# Editing a nanobody against Barrier-to-autointegration factor A

The target was Barrier-to-autointegration factor A, with this sequence: MSSTSQKHRDFVAEPMGEKSVQCLAGIGEALGHRLEEKGFDKAYVVLGQFLVLKKDEELFKEWLKDICSANAKQSRDCYGCLKEWCDAFL

The starting nanobody, numbered sequentially rather than by an antibody scheme, was: QVQLQESGGGLVQPGGSLRLSCAASGFTEDISIDYWVRQAPEKGLEWVSTINDDGDRIYYKDSVKGRFTVSRDNAKNTLYLQMNSLKPEDAAQYYCAKTIFKFGPDRPDLTPFLYRGQGTQVTVSS

The two are predicted to dock like this:
Amino acid sequence: MSSTSQKHRDFVAEPMGEKSVQCLAGIGEALGHRLEEKGFDKAYVVLGQFLVLKKDEELFKEWLKDICSANAKQSRDCYGCLKEWCDAFL
Amino acid sequence: QVQLQESGGGLVQPGGSLRLSCAASGFTEDISIDYWVRQAPEKGLEWVSTINDDGDRIYYKDSVKGRFTVSRDNAKNTLYLQMNSLKPEDAAQYYCAKTIFKFGPDRPDLTPFLYRGQGTQVTVSS
Repeated sequence: MSSTSQKHRDFVAEPMGEKSVQCLAGIGEALGHRLEEKGFDKAYVVLGQFLVLKKDEELFKEWLKDICSANAKQSRDCYGCLKEWCDAFL
Repeated sequence: QVQLQESGGGLVQPGGSLRLSCAASGFTEDISIDYWVRQAPEKGLEWVSTINDDGDRIYYKDSVKGRFTVSRDNAKNTLYLQMNSLKPEDAAQYYCAKTIFKFGPDRPDLTPFLYRGQGTQVTVSS
């Protein structure tokens, strides 16, 4: 049974502010460190990239796989988290 | 109102060089993240590079690493992309993009604003 994680619900419940990239659903310690090494240390930097890619699901998931070796589930979770946040706050 | 204007594109032979500029106007001292992206005909946008406000953290897509150099001149509000050893696969419309985060009028937290220029064409021909 698939369900939205607590991490996802916590993230989309409020504006992201200066939260760490590791607050995004699908982004744990390992992916978070890889993203931080590439300058994507805050959730809002990843949001910036998501917006630059016009919120396109395929482009964003492919970028995430390329930049930090995210797997399919991690990429889907992160995309879904950002998409829902944007729907609520933008 | 922030506006971005790219320039410096053109036609070069394989192995040639171009220097792109992205002039920003209306820029404030809010948090910002700058990007270079590109789009070939009938393809999606492709991330090329990212640079932070201070210019001390710069990252590149692997296929351009060692050939492209991003820099910025904050006094002139200008972002640069030096492209060397150009290949046919680098041909694309190049855009600079800037995400700026400001306090929203109704909230004390950061609200993202995306700006992207009109783009400048890079053509690589044999």

Every structure and every effect on binding described here came from computation, and none was measured.

## Round 1: L110H

We begin in the binder's CDR3 with L110H, which was predicted to weaken binding. The edit traded a greasy side chain for a more polar ring, but neither version could be placed reliably on the target, so there were no contacts to explain the difference. The starting nanobody remained the template, meaning the best design so far and the one that received the next edit.

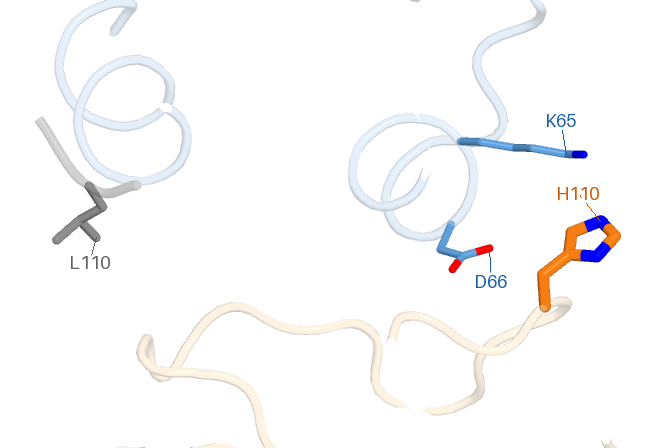
L110H near target K65 and D66, with the old binder laid onto the new pose, the old side chain in gray, the new one in orange and target residues in blue. Dashes in these pictures mark polar contacts in a single prediction; only those that persist from model to model count as bonds in the text.

## Round 2: Y59Q

Y59Q, in CDR2, was also predicted to weaken binding. Glutamine kept the ability to form hydrogen bonds while giving up tyrosine's broad aromatic face. With the binder's placement uncertain before and after, that loss could not be tied to any patch of the target, and Y59 stayed.

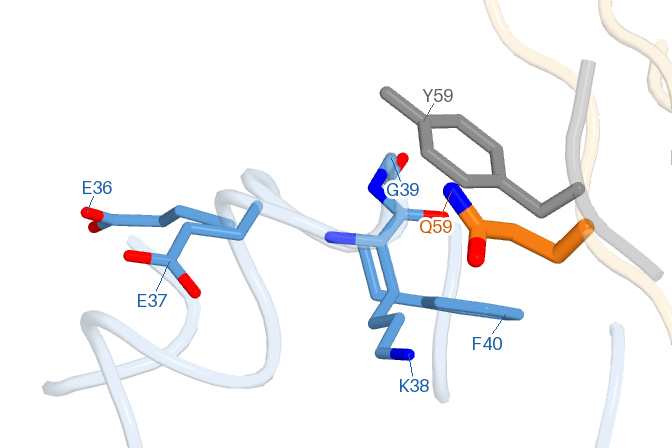
Y59Q with the target stretch from E36 to F40.

## Round 3: R57L

Two positions away, R57L was predicted to strengthen binding greatly. The nanobody now settled into a credible pose, with L57 resting against target G39 and F40.

Why might leucine have suited this spot? Glycine leaves its backbone exposed and phenylalanine offers a nonpolar ring, so together they probably favored a hydrophobic partner. Removing a positive charge from the neighborhood of target K38 may have helped too. The R57L design became the template.

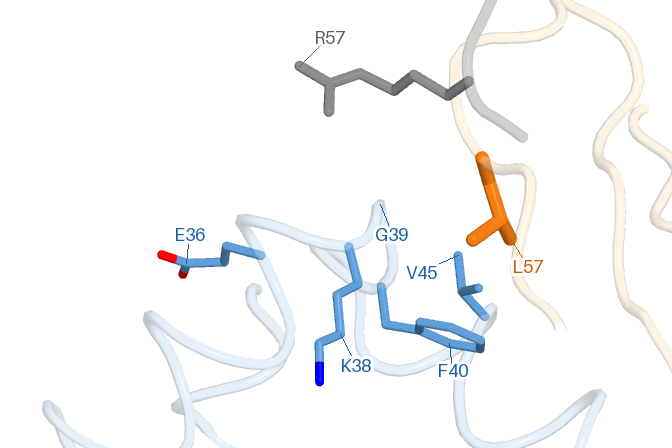
R57L among target E36, K38, G39, F40 and V45.

## Round 4: T99V

The prediction for T99V, in CDR3, was stronger binding. Valine has nearly the shape of threonine, with a methyl in place of the hydroxyl, and both only grazed target G48. Elsewhere, binder L114 actually lost its packing against target L51.

The contacts therefore did not explain the gain, although a nonpolar group may have been easier to shield from water here. V99 joined L57 in the template.

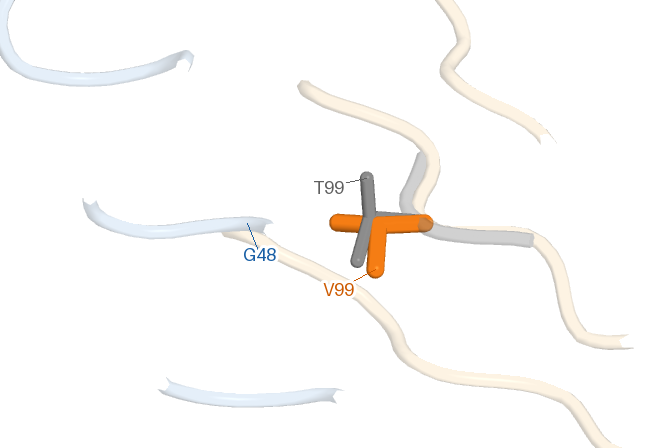
T99V beside target G48.

## Round 5: V99Y

At the same position, V99Y was predicted to weaken binding sharply. Valine had just brushed target G48, whereas the tyrosine variant had no dependable placement at all. Threonine and valine had both allowed a pose, so a reasonable inference was that this site had room for a small side chain but not for a large ring. The template kept V99.

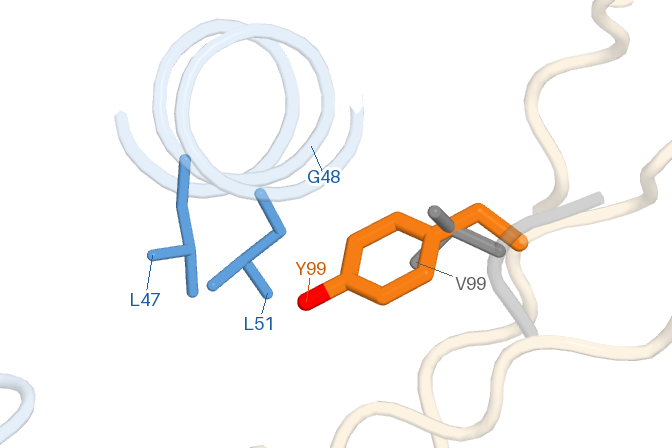
V99Y with target L47, G48 and L51.

## Round 6: T50Y

Back in CDR2, T50Y brought a large predicted weakening of binding. T50 had formed a hydrogen bond with target Q49, and tyrosine gave that up to lie against target F40. Binder V99 gained packing on target G48, but binder Y35 lost its hydrogen bond to the G48 backbone, and binder L57 came away from F40.

Notice that the new ring took up a surface the binder was already using, apparently at the cost of well-placed polar contacts. The edit was dropped.

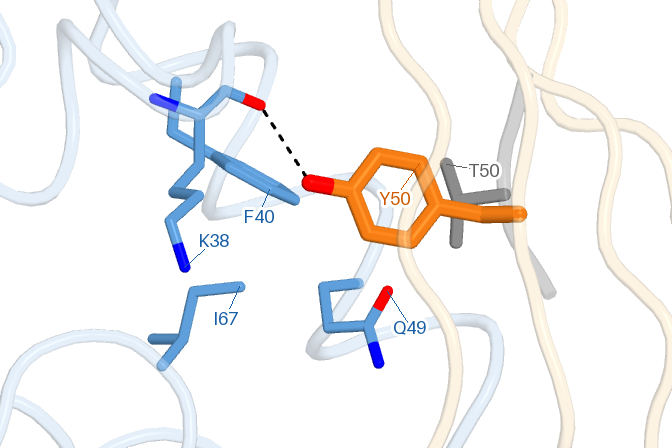
T50Y among target K38, F40, Q49 and I67.

## Round 7: L57Y

L57Y left predicted binding about where it was. Leucine had covered target G39 and F40, while tyrosine lay against K38 and G39. Meanwhile, binder T50 picked up packing on target F40, and binder V99 on target G48.

Taken with round 3, this suggested that position 57 could use either an aliphatic or an aromatic surface in place of the charged arginine. With nothing gained, the template retained leucine.

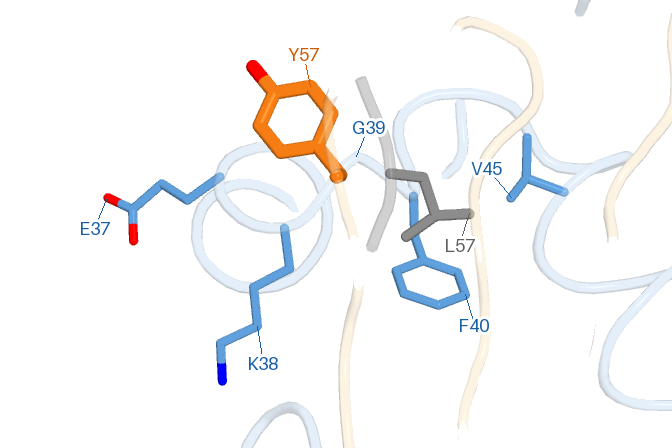
L57Y near target E37, K38, G39, F40 and V45.

## Round 8: Y35H

In CDR1, Y35H was predicted to weaken binding severely. Y35 had been packing against target G48, Q49 and V52 while also forming a hydrogen bond to the G48 backbone. With histidine there, the complex no longer had a trustworthy arrangement.

Histidine is aromatic and can form hydrogen bonds, but it is shorter and more polar, and it probably could not reproduce tyrosine's reach and packing. Y35 was kept.

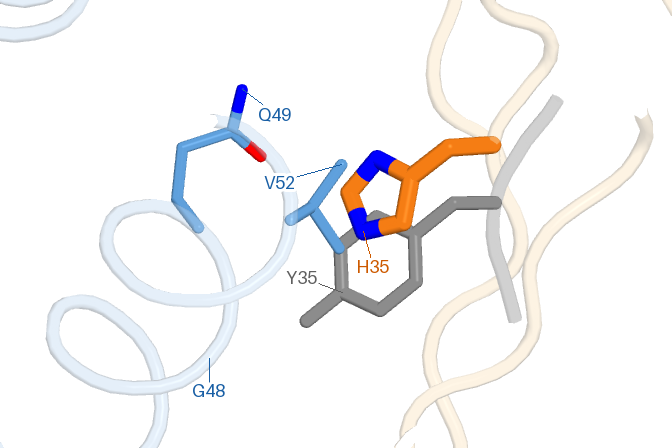
Y35H with target G48, Q49 and V52.

## Round 9: P108T

P108T, in CDR3, was predicted to strengthen binding. Proline had made no lasting contact with the target, whereas the backbone of T108 formed a hydrogen bond with the backbone of target G17. Binder L110 also gained packing on target M16, although binder I31 lost its contact with target Y44.

Proline restricts the main chain and lacks an amide hydrogen, so removing it plausibly let CDR3 pair with this target loop. The template now carried R57L+T99V+P108T.

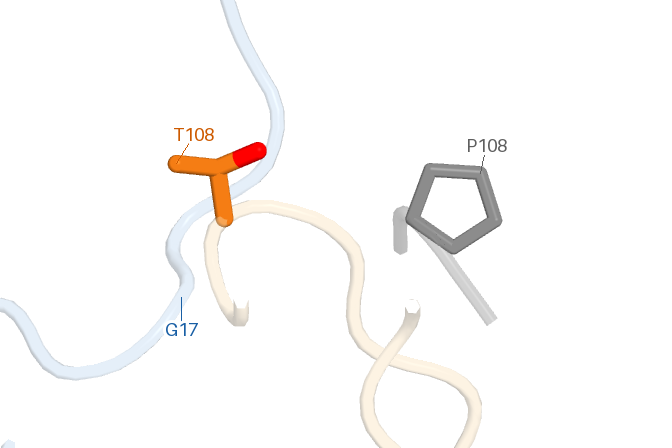
P108T beside target G17, with the old binder laid onto the new pose.

## Round 10: P112A

Replacing another CDR3 proline, through P112A, made little difference to predicted binding. P112 had nestled against target L47, L51 and L90, and the smaller alanine only skimmed those leucines. You might have expected a penalty for thinner hydrophobic packing, and the contacts did not show why none appeared. Proline stayed in the template.

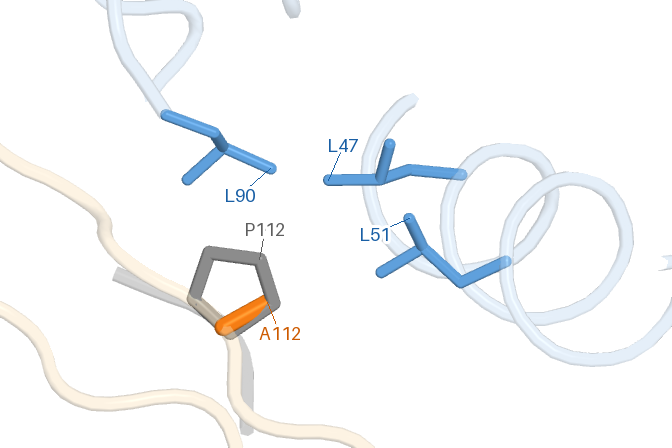
P112A facing target L47, L51 and L90.

## Round 11: T108K

With T108K, predicted binding was essentially unchanged. Lysine is long and charged where threonine is short and neutral, yet it made the same main-chain hydrogen bond with target G17. That supported the reading of round 9: the benefit probably came from freeing the backbone of proline, with little owed to threonine's own side chain. T108 remained in place.

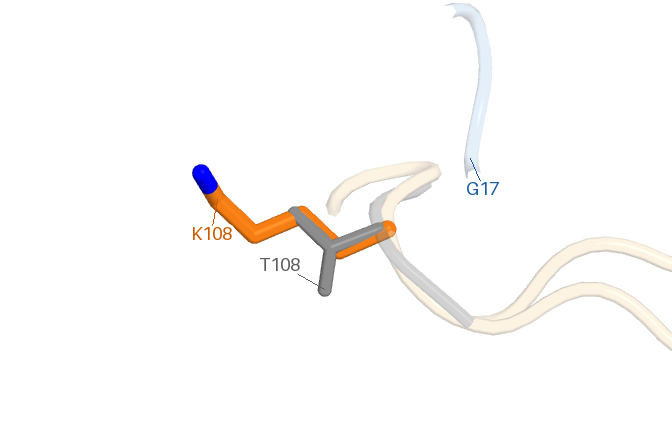
T108K beside target G17.

## Round 12: P112L

P112L was predicted to weaken binding. Leucine sat against target L47, L51 and L90, just as proline had, but nearby binder L114 lost its packing on target V52.

Since alanine had been tolerated, proline's rigid ring did not seem essential. More likely, leucine was too bulky and shifted the neighboring stretch of loop, even though its chemistry matched the patch. The edit was not carried forward.

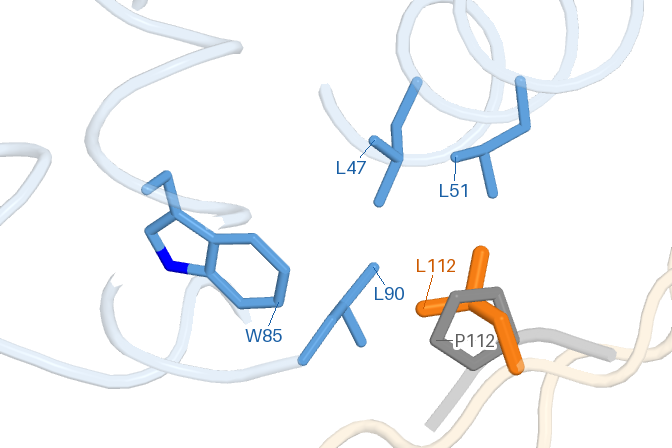
P112L among target L47, L51, W85 and L90.

## Round 13: L110D

Weaker binding was also the prediction for L110D. Leucine had packed against target M16. Aspartate kept that contact, reached target W85 and formed a hydrogen bond to the backbone of target G17, while binder I31 regained target Y44.

The losses lay elsewhere. Binder T108 lost its backbone bond with G17, binder R107 lost its salt bridge with target E18, and binder framework residue L45 came off target L59. Aspartate may have competed for G17 while bringing a charge into largely nonpolar surroundings. The template held on to L110.

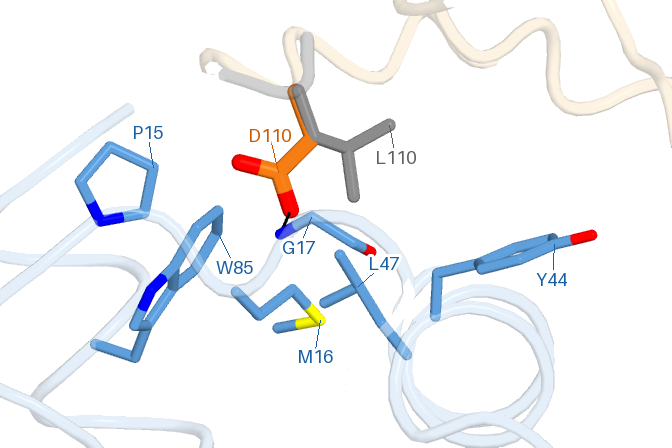
L110D with target P15, M16, G17, Y44, L47 and W85.

## Round 14: Y35N

Y35N was predicted to weaken binding by a wide margin. Asparagine still touched target V52 and formed a hydrogen bond with target Q49, but tyrosine's bond to the G48 backbone was gone, along with its packing on G48 and Q49. Binder A97 and V99 gained packing on target V52 and G48, respectively.

Farther out, binder I33 lost target V45, binder L45 lost target L53, and binder Y59 lost its hydrogen bond to target K38. Together with the histidine result, this suggested that tyrosine's full length helped seat the whole interface. Y35 stayed.

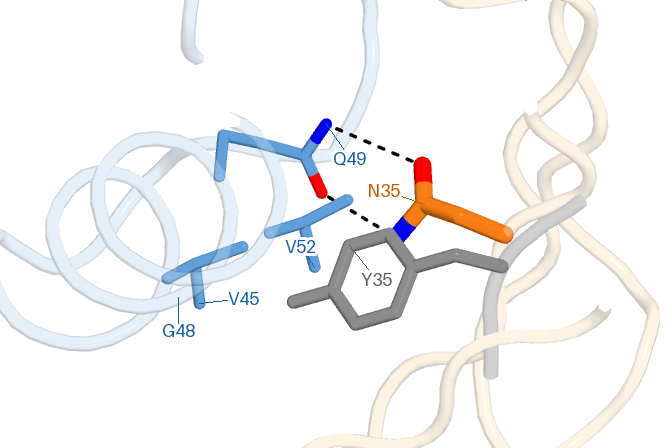
Y35N near target V45, G48, Q49 and V52.

## Round 15: L114V

L114V, in CDR3, had no appreciable effect on predicted binding. Leucine had leaned on target V52, and valine leaned on neighboring L51 instead. Binder I31 regained target Y44, and binder R116 formed a hydrogen bond to the V52 backbone.

This nonpolar stretch of helix seemed to accept either aliphatic side chain, and the added contacts brought no net advantage. The template was left as it was.

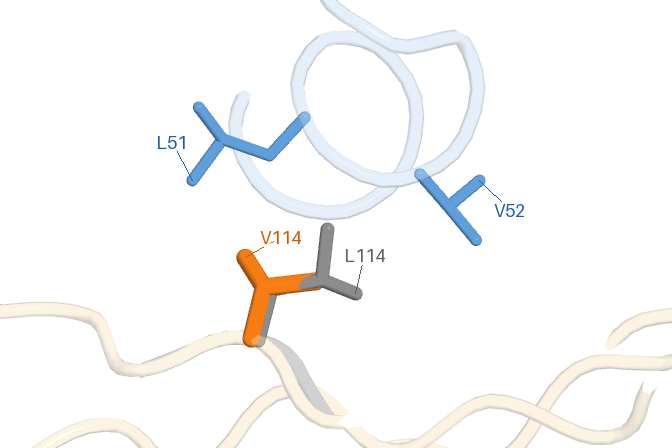
L114V beside target L51 and V52.

## Round 16: P105E

P105E was predicted neither to strengthen nor to weaken binding noticeably. At this CDR3 position, neither proline nor glutamate made a persistent contact with the target, which probably explained why a new charge was tolerated. Binder L114 lost its packing on target V52 without evident cost, so that same loss was unlikely to be the whole story in round 12. P105 was retained.

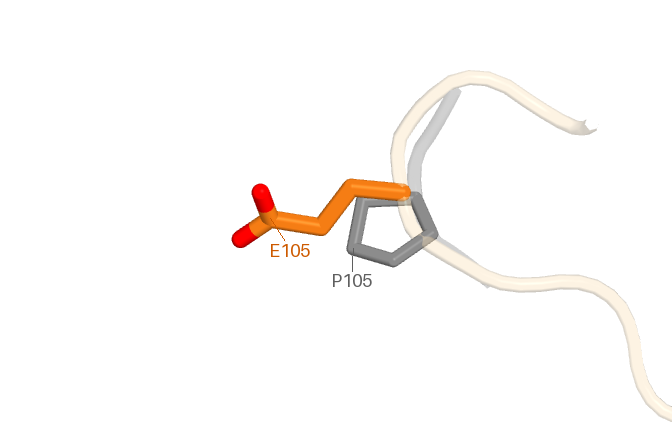
P105E, with no target residue close enough to be drawn.

## The final design: R57L+T99V+P108T

The best design overall was the template established in round 9: QVQLQESGGGLVQPGGSLRLSCAASGFTEDISIDYWVRQAPEKGLEWVSTINDDGDLIYYKDSVKGRFTVSRDNAKNTLYLQMNSLKPEDAAQYYCAKVIFKFGPDRTDLTPFLYRGQGTQVTVSS

It was predicted to bind far more strongly than the starting nanobody, and its interface was modelled with confidence. R57L made the largest step, and T99V and P108T each added a further predicted gain.

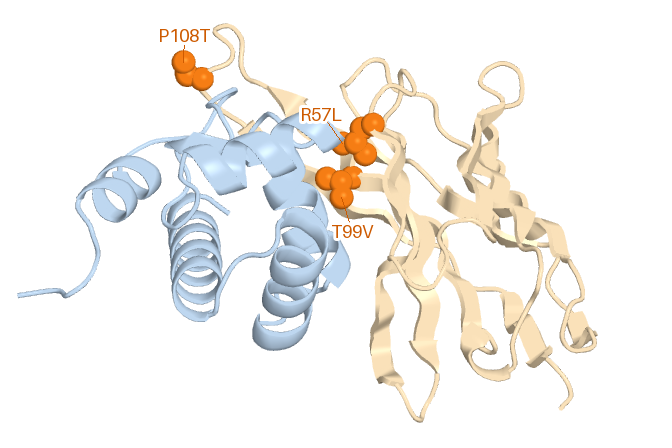
The whole final complex, with the target in pale blue, the binder in pale orange and the side chains changed by R57L+T99V+P108T as orange spheres.

## What this target wanted from a binder

So what did the predictions favor? At the target helix bearing G48, Q49 and V52, they favored tyrosine at binder position 35, combining ring packing with a hydrogen bond to the backbone. Around it they preferred compact residues: threonine at 50, bonding to target Q49, and valine at 99. Against target G39 and its neighbors, position 57 did best with an uncharged packing surface, either leucine or tyrosine, while binder Y59 engaged target K38, F40 and I67.

Along the target loop from M16 to E18, the favored binder offered leucine at 110, a backbone able to pair with G17 at 108, and a salt bridge from R107. The target's L47, L51 and L90 patch suited a small residue at 112, and either leucine or valine served at 114.

Other contacts were never tested by an edit. Binder F101 and F103 packed against target Y44, and binder I33 against target V45. From the framework, L45 met target L53, K54 and L59, W47 met target Q49 and W63, and R116 sat near the like charge of target K54, a possible liability.

The predictions argued against shortening Y35, placing a large ring at 50 or 99, enlarging 112 to leucine, putting aspartate at 110, or returning to arginine at 57 or proline at 108. Above all, they favored keeping the existing network intact, since several edits made new contacts, gave up established ones and were predicted to bind more weakly.